Antibody Fv variants against a HicB family protein

Target, a HicB family protein: MNAMTYKGYSARVDYDDDDEIFFGRIAGIRDGVSFHSETVAGLKAAFHEAVDDYIETCAKIGKSPQKPYSGNLMLRVDPSVHSKVAMAAEVAGKSLNQWGEEVLREAAEKQIA

Starting Fv, numbered sequentially along each chain: VH: QVQLVQSGAEVKKPGSSVKVSCKASGGNFSYAFISWVRQAPGQGLEYLGWIIPIFDDTKYNEKFKGRVTITADKSTSTAYMELSSLRSEDTAVYYCARNAEGDMLGPGLAYWGQGTMVTVSS VL: DVVMTQSPLSLPVTLGQPASISCRSSQSVVKRFGINFLYWFQQRPGQSPRRLIYKASNRDSGVPDRFSGSGSGTDFTLKISRVEAEDVGVYYCMQLAKSPYTFGQGTKLEIK

The predicted pose of the binder on its target:
């Protein structure tokens, strides 16, 4: 499934086998915006309604809707560091992005835990 | 502001049924998780199940062996819990509860009704 | 069934002193999106339960900042930094990760 997008927002989706419900949340913002559907067909509609409701609620309380983080992160590093990272990714059988994301995730989670 | 108002107290005989109502105001009732929880006198809390009104989808605690039925009427924003084949151990306060507006990742139990006392005695 | 075990079950506290309540689940309560589906409720005498903390550590609106939740996976703690008279009641943890959803036994907080 390609990522669903609407009005500049993207969705993450997870299926809960115990409840037999698709759960979704808007990616890349700190505000918790979520939705659910019991069918694949209804999932897109629920996502659109969640985004529209989020924007409307923000307007009612005088808050600007948060914009998603793009997921694009540009880093300038010493060339020797770049070489080591590229080598490490190749040895692990991973893309540079895959390897880098794993390392960044672990480091960030340690700091905010 | 989400508010949940429940029907009044009931006294029932063993073997009968009770149906408790929970009227919601505020928020989006149709997509909500409406839960039922009970509390026997002097005891802890026990989860009975939930309904998502727009799908008419329910999930029950199997402990009740099909004795509990949860329904909803979207046109009146009212959920119902019916418990059949009542026994004395079913004497409890029955609460409805609802997820927070905008938090659709589960039942959440953010808002609670005032409770309905159901007394089962012969 | 996921068993939720609270400690202590009875908690007498002097006004203005801290209080801490432990909640342990028999299974991880981490589920969709890596979220801890662990919740804390307060029930004052004669009242309905009130949610204090959702998803382990998030304080509900209107809940005083002296209440805080922490923990992950199977071990969770509710803390009250300085107990006030209005905090008297029974505190429940609850997991909403795996059906049947279950509460802890409750911790009765009293002023001594």
């Amino acid at each position: 499934m390609n990522a669903m997008t609407y009005k500049g927002y993207s969705a993450r989706v997870d299926y809960d086998d115990d409840d037999e419900i698709f759960f979704g949340r808007i990616a890349g913002i700190r505000d918790g915006v979520s939705f659910h559907s019991e069918t694949v067909a209804g999932l897109k509609a629920a996502f659109h309604e969640a985004v529209d409701d989020y924007i409307e609620t923000c307007a009612k309380i005088g808050k600007s809707p948060q914009k998603p983080y793009s997921g694009n992160l540009m880093l300038r590093v010493d060339p020797s560091v770049h070489s080591k990272v590229a080598m490490a990714a190749e040895v692990a059988g991973k893309s540079l992005n895959q390897w880098g994301e794993e390392v960044l995730r672990e480091a960030a989670e340690k700091q905010i835990a | 502001q989400v508010q949940l108002v429940q029907s009044g107290a009931e006294v029932k005989k063993p073997g009968s049924s009770v149906k408790v109502s929970c009227k919601a105001s505020g928020g989006n009732f149709s997509y909500a998780f409406i839960s039922w929880v009970r509390q026997a006198p002097g005891q802890g809390l026990e989860y009975l199940g939930w309904i998502i009104p727009i799908f008419d989808d329910t999930k029950y605690n199997e402990k009740f062996k099909g004795r509990v039925t949860i329904t909803a009427d979207k046109s009146t924003s009212t959920a119902y819990m019916e418990l059949s084949s009542l026994r004395s151990e079913d004497t409890a306060v029955y609460y409805c509860a609802r997820n927070a507006e905008g938090d659709m990742l589960g039942p959440g139990l953010a808002y609670w009704g005032q409770g309905t006392m159901v007394t089962v005695s012969s | 069934d996921v068993v939720m075990t609270q400690s202590p079950l009875s908690l007498p506290v002097t006004l203005g002193q801290p209080a801490s309540i432990s909640c342990r689940s028999s299974q991880s309560v981490v589920k969709r999106f890596g979220i801890n589906f662990l919740y804390w409720f307060q029930q004052r005498p004669g009242q309905s339960p009130r949610r204090l903390i959702y998803k382990a550590s998030n304080r509900d609106s209107g809940v005083p900042d002296r209440f805080s939740g922490s923990g992950s996976g199977t071990d969770f703690t509710l803390k009250i930094s300085r107990v006030e008279a209005e905090d008297v009641g029974v505190y429940y943890c609850m997991q909403l990760a795996k059906s049947p959803y279950t509460f802890g036994q409750g911790t009765k907080l009293e002023i001594k």

All structures and binding effects here are inferred by computation, not observed in experiments.

Light-chain F33 rests against target R12, V13, D14, F23, G24 and R25. Is F33→L predicted to disrupt association with the target?

Result: Yes, severely, and the starting design remains the baseline. The mutant cannot be placed reliably on the target, so its contacts are unknown. Leucine probably cannot cover this broad strand surface as a flat aromatic ring does.

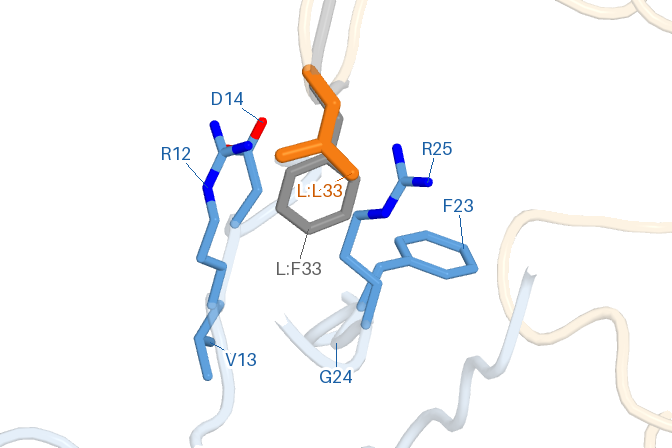
Light-chain F33→L overlaid on the baseline pose near target R12, F23 and R25, with the old side chain gray, the new one orange and target residues blue. Here and below, any dashes link polar atoms that lie close in one sampled model; some don't hold up in repeat predictions, and the text doesn't count them.

Heavy-chain G102 hydrogen-bonds through its backbone to target S34. What would you expect from G102→L?

Result: Expect stronger binding, and this mutant becomes the baseline. Leucine adds a backbone-to-backbone bond with S34 and reaches D53, Y54 and T57 on a target helix, while heavy-chain F55 picks up target H36. The gain likely comes from engaging a surface that glycine cannot reach.

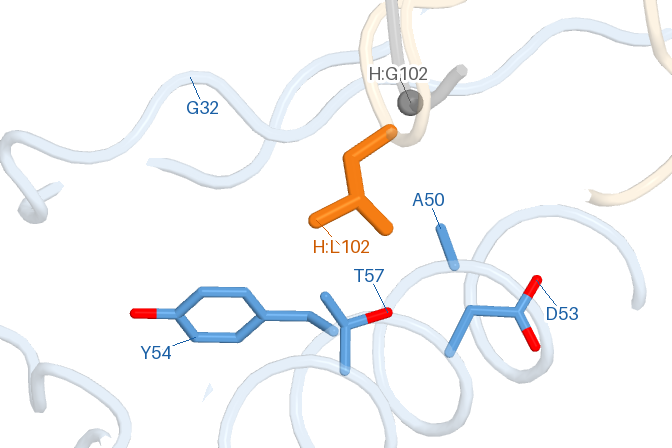
Heavy-chain G102→L beside target D53, Y54 and T57.

Heavy-chain M104 lies along target S34, F35 and H36, its backbone bonded to S34. How does M104→L compare with the baseline in predicted affinity?

Result: It matches closely, and methionine stays. Leucine makes the same contacts, and heavy-chain Y31 settles against target H36 and E49. Either hydrophobic side chain seems able to cover this strand.

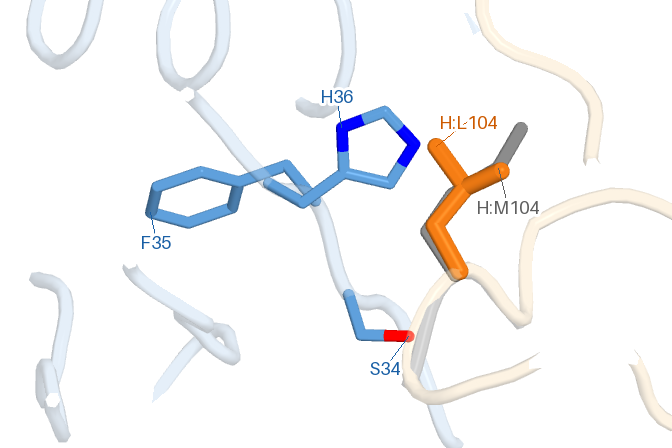
Heavy-chain M104→L beside target S34, F35 and H36.

Heavy-chain L105 touches target F23 and S34. Imagine a mutant that differs from the baseline only by L105→Q. How would its modelled affinity compare?

Result: It is lower, so leucine stays. Glutamine touches S34 and bonds to it through the backbone but loses target F23, and heavy-chain L102 gives up a bond to S34. A polar amide is probably a poorer neighbour for the F23 ring.

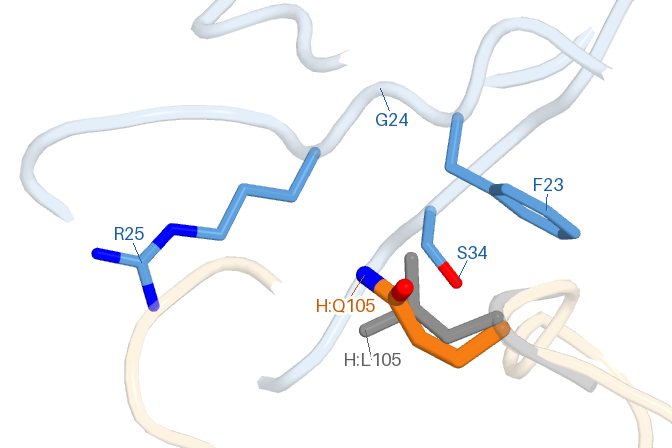
Heavy-chain L105→Q beside target F23 and S34.

Heavy-chain K59 forms a salt bridge with target D19 and bonds to the backbone of D18, while heavy-chain L102 meets target S34 and the helix. Does K59→S/L102→D compromise predicted binding?

Result: Yes, greatly, and neither replacement is kept. No dependable bound structure emerges. Removing a positive charge near target D19 and adding a negative one near target D53 could both hurt, but their effects cannot be separated.

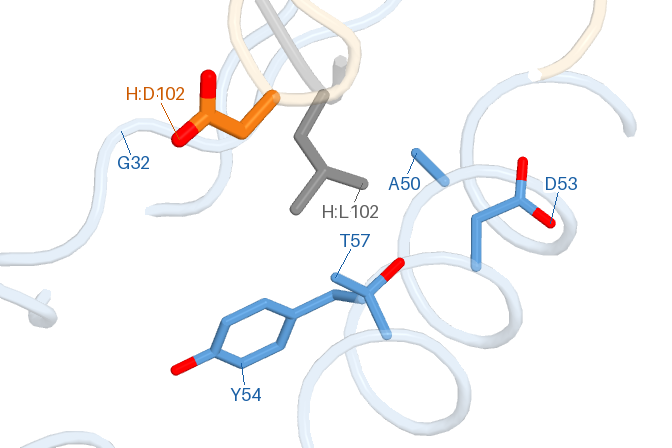
Heavy-chain L102→D overlaid on the baseline pose near target D53, Y54 and T57.

Heavy-chain Y31 bonds through its backbone to target H36, and heavy-chain D57 sits against the similarly charged target E38. Is Y31→R/D57→K predicted to disrupt association?

Result: No, modelled association is strongly promoted, and both replacements enter the baseline. Arginine forms a salt bridge with target E49 and engages H36 more closely. Lysine pairs with E38, bonds to the backbone of target D19 and touches target I21, which heavy-chain W50 releases. Better charge matching is the likely reason, though this mutant does not show each replacement's share.

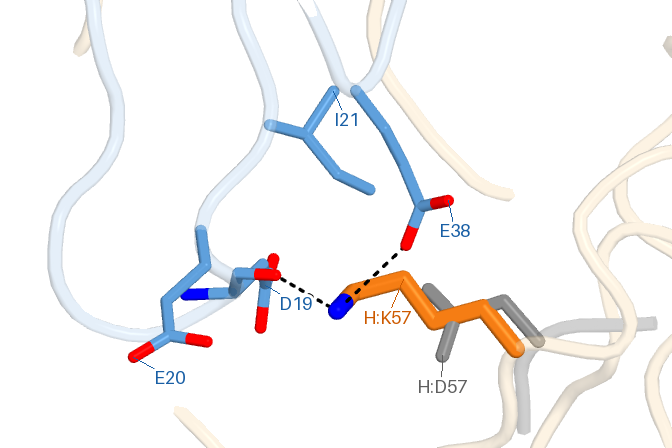
Heavy-chain D57→K beside target D19, I21 and E38.

Heavy-chain L102 bonds to target S34 and leans on D53, Y54 and T57. What would you expect from its isomer, in L102→I?

Result: Expect weaker binding, so leucine stays. Isoleucine retains only the backbone-to-backbone bond with S34, and heavy-chain R31 loses some contact with target H36. Branching next to the backbone probably gives it a poor shape for reaching the helix.

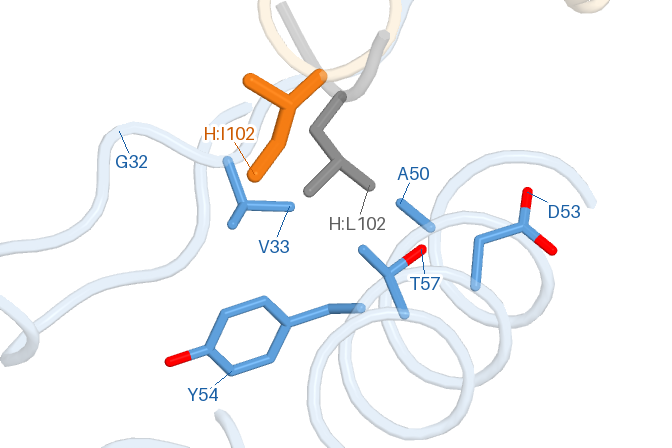
Heavy-chain L102→I beside target D53, Y54 and T57.

Heavy-chain W50 touches target D19, and heavy-chain L102 spans target S34 and the helix. How does W50→R/L102→Y compare with the baseline in predicted affinity?

Result: It falls far short and is set aside. Arginine pairs with D19, and tyrosine hydrogen-bonds to target T57 but loses Y54. Heavy-chain K59 and light-chain R32 gain salt bridges to target D18 and D19 respectively, while heavy-chain K57 loses its bond to D19. These contacts do not readily explain so large a drop.

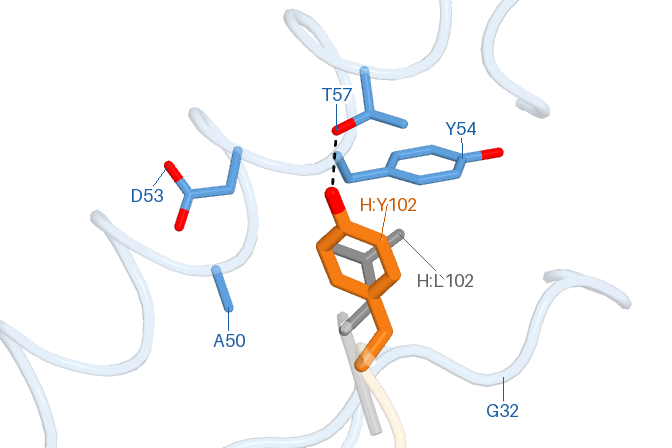
Heavy-chain L102→Y beside target D53, Y54 and T57.

Heavy-chain I52 rests on target H36. Imagine changing the baseline only by I52→D. How would the computed affinity compare?

Result: It is much lower, and isoleucine stays. Aspartate touches and hydrogen-bonds to H36, but heavy-chain R31 leaves H36 for target S34 and A50, and heavy-chain N28 bonds to target E49. The cost of burying a charge and displacing R31 may outweigh the new bonds.

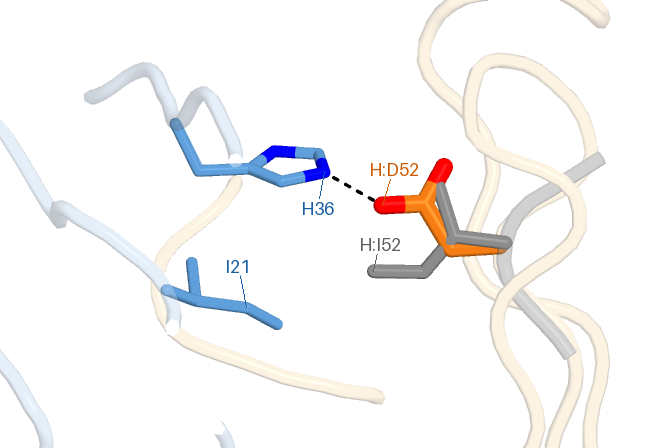
Heavy-chain I52→D beside target I21 and H36.

Heavy-chain R31 forms a salt bridge with target E49 and both touches and bonds to H36. Does R31→K compromise predicted binding?

Result: No, it roughly matches the baseline, which keeps arginine. Lysine preserves the salt bridge and the bond from its own backbone to H36. The other H36 contacts disappear, suggesting that the positive charge matters more.

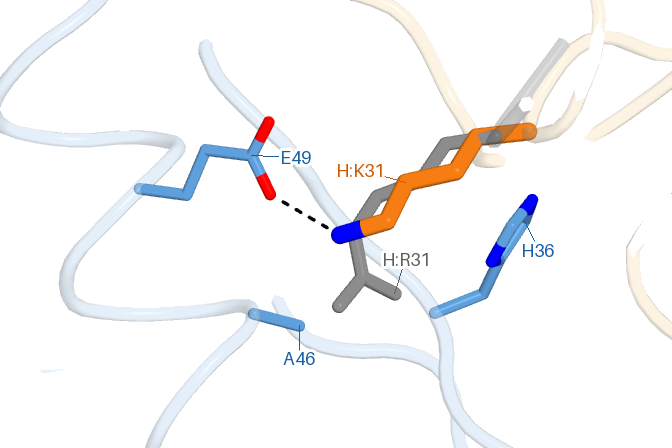
Heavy-chain R31→K beside target H36, A46 and E49.

Heavy-chain F33 contacts target F23 and H36, and heavy-chain M104 covers target S34, F35 and H36. Is F33→H/M104→L predicted to disrupt association?

Result: No, modelled association is essentially unaffected, and the baseline stands. Histidine only grazes F23 and H36, while leucine again reproduces methionine's contacts. Snug packing at heavy-chain position 33 appears dispensable.

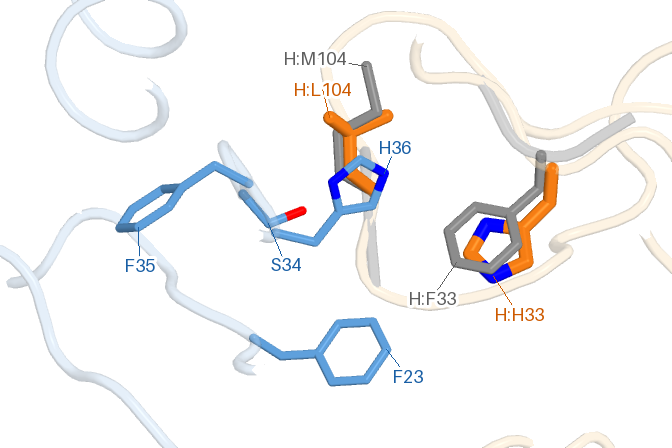
Heavy-chain F33→H/M104→L beside target F23, S34, F35 and H36.

Light-chain K31 forms a salt bridge with target D16, and heavy-chain M104 lies along target S34 to H36. What would you expect from heavy-chain M104→S/light-chain K31→L?

Result: Expect weaker binding, and neither replacement is carried forward. Serine keeps the backbone bond to S34 but no longer packs against it, and leucine finds no lasting partner. Heavy-chain L105 gains a bond to S34, while heavy-chain R31 loses some contact with H36. The missing salt bridge, the reduced packing or both could be responsible.

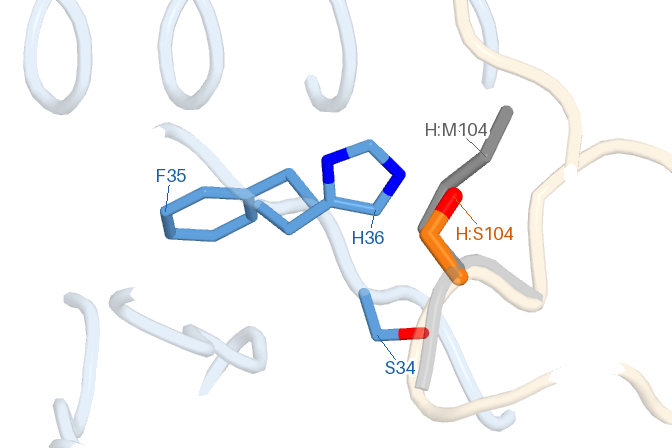
Heavy-chain M104→S beside target S34, F35 and H36.

Heavy-chain R31 engages target H36 and E49, and heavy-chain L102 meets target S34, D53, Y54 and T57. How does R31→Y/L102→W compare with the baseline in predicted affinity?

Result: It falls short, and the baseline is unchanged. Tyrosine still contacts H36 but cannot form the E49 salt bridge, and tryptophan keeps leucine's partners except D53. Lost charge and added bulk are both plausible causes.

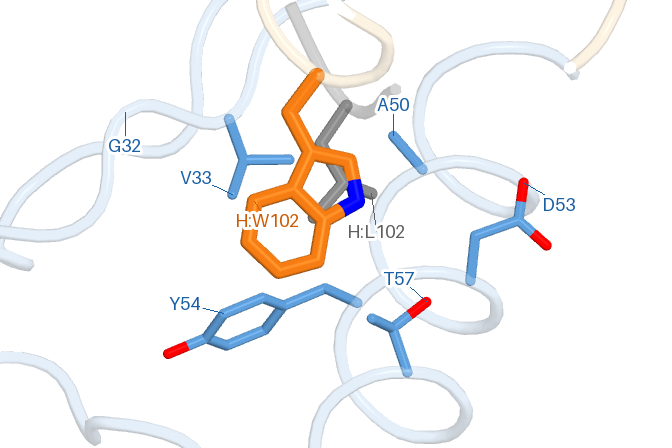
Heavy-chain L102→W beside target D53, Y54 and T57.

Heavy-chain F55 lies against target H36, S37 and E38. Imagine a mutant that differs only by F55→Y. How would its modelled affinity compare?

Result: It is higher, and tyrosine joins the baseline. The ring keeps its packing and adds hydrogen bonds to the H36 side chain and the backbone of H36 and S37. Heavy-chain K59 now also rests on target D19, while heavy-chain R31 loses some contact with H36. The hydroxyl probably helps by reaching polar groups at the edge of the ring's existing seat.

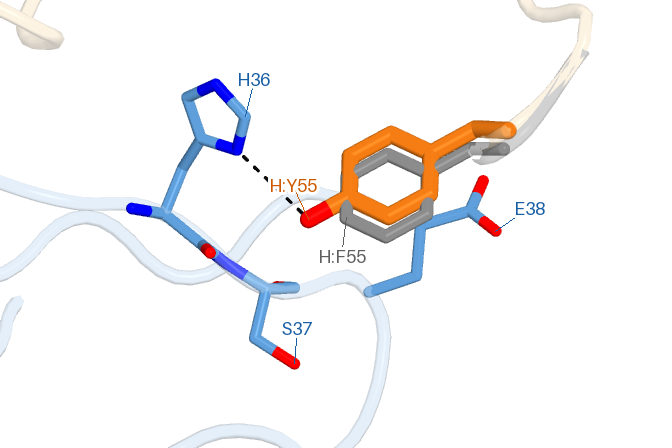
Heavy-chain F55→Y beside target H36, S37 and E38.

Heavy-chain L102 bonds to target S34 and sets its nonpolar side chain against D53, Y54 and T57. Does L102→H compromise predicted binding?

Result: No, it about equals the baseline, and leucine stays. Histidine keeps the S34 bonds and trades the packing for hydrogen bonds to D53 and T57. The target helix apparently accepts either kind of contact.

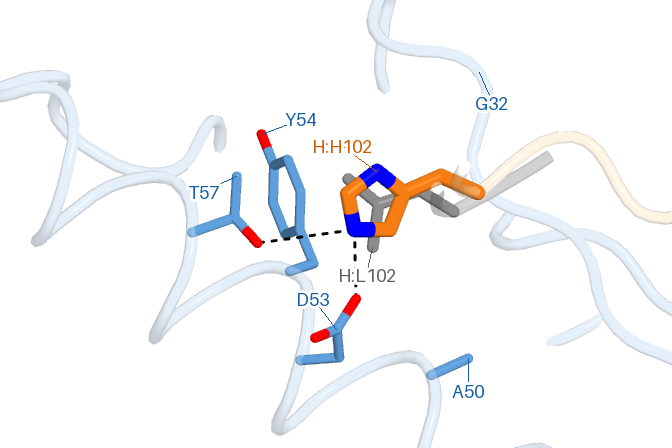
Heavy-chain L102→H beside target D53, Y54 and T57.

Heavy-chain K57 forms a salt bridge with target E38, touches I21 and bonds to the backbone of D19. Is K57→H predicted to disrupt association?

Result: No, computed association is about the same, and lysine stays. Histidine keeps the D19 and I21 contacts and hydrogen-bonds to E38. Heavy-chain K59 exchanges its packing against D19 for a bond to the backbone of target D18. A hydrogen-bond donor seems sufficient opposite E38, even without a salt bridge.

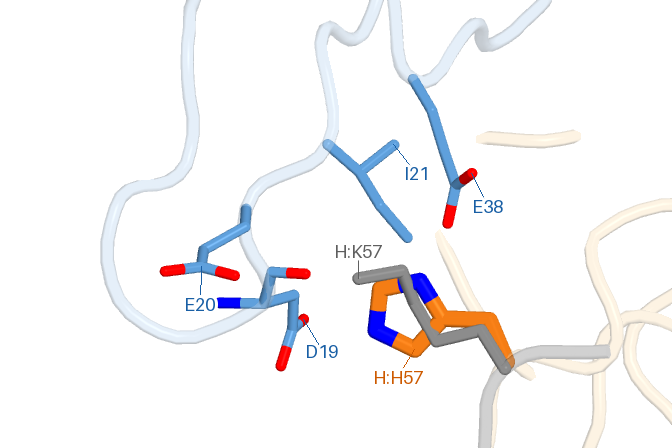
Heavy-chain K57→H beside target D19, I21 and E38.

The best design overall carries heavy-chain Y31→R/F55→Y/D57→K/G102→L with the light chain unchanged. It is predicted to bind far better than the start, and its interface is modelled with confidence.

Final sequence: VH: QVQLVQSGAEVKKPGSSVKVSCKASGGNFSRAFISWVRQAPGQGLEYLGWIIPIYDKTKYNEKFKGRVTITADKSTSTAYMELSSLRSEDTAVYYCARNAELDMLGPGLAYWGQGTMVTVSS VL: DVVMTQSPLSLPVTLGQPASISCRSSQSVVKRFGINFLYWFQQRPGQSPRRLIYKASNRDSGVPDRFSGSGSGTDFTLKISRVEAEDVGVYYCMQLAKSPYTFGQGTKLEIK

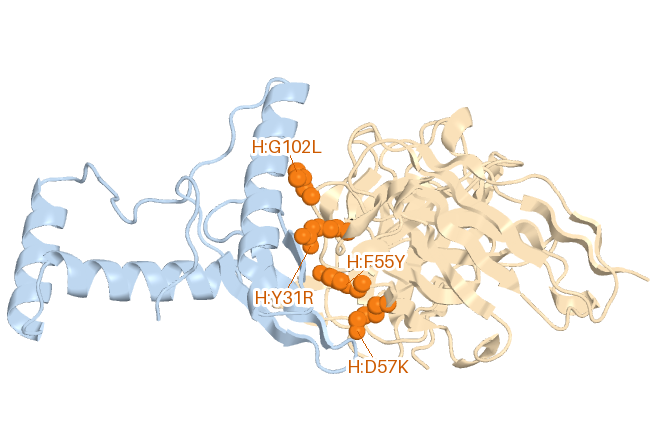
The final complex, with the target pale blue, the binder pale orange and the side chains that differ from the start as orange spheres.

What does this target want from a binder? The predictions favor positive or hydrogen-bonding side chains opposite its acidic residues: arginine or lysine at heavy-chain 31 for target E49, and lysine or histidine at heavy-chain 57 for target E38. Heavy-chain K59 and W50 meet target D19, and light-chain K31 and R32 pair with target D16, though none of these is tested alone.

Along the target's strands, the predictions favor phenylalanine at light-chain 33, tyrosine at heavy-chain 55, and hydrophobic residues at heavy-chain 52, 104 and 105, with methionine and leucine interchangeable at 104. Heavy-chain 102 does best with leucine or histidine, which reach the target helix while the backbone holds target S34.

The predictions argue against shrinking light-chain F33 to leucine and against placing aspartate at heavy-chain 52, glutamine at 105, or glycine or isoleucine at 102. Acidic side chains facing target E38 or D53, and large aromatics at heavy-chain 102, also look unfavorable, although that evidence comes only from paired replacements.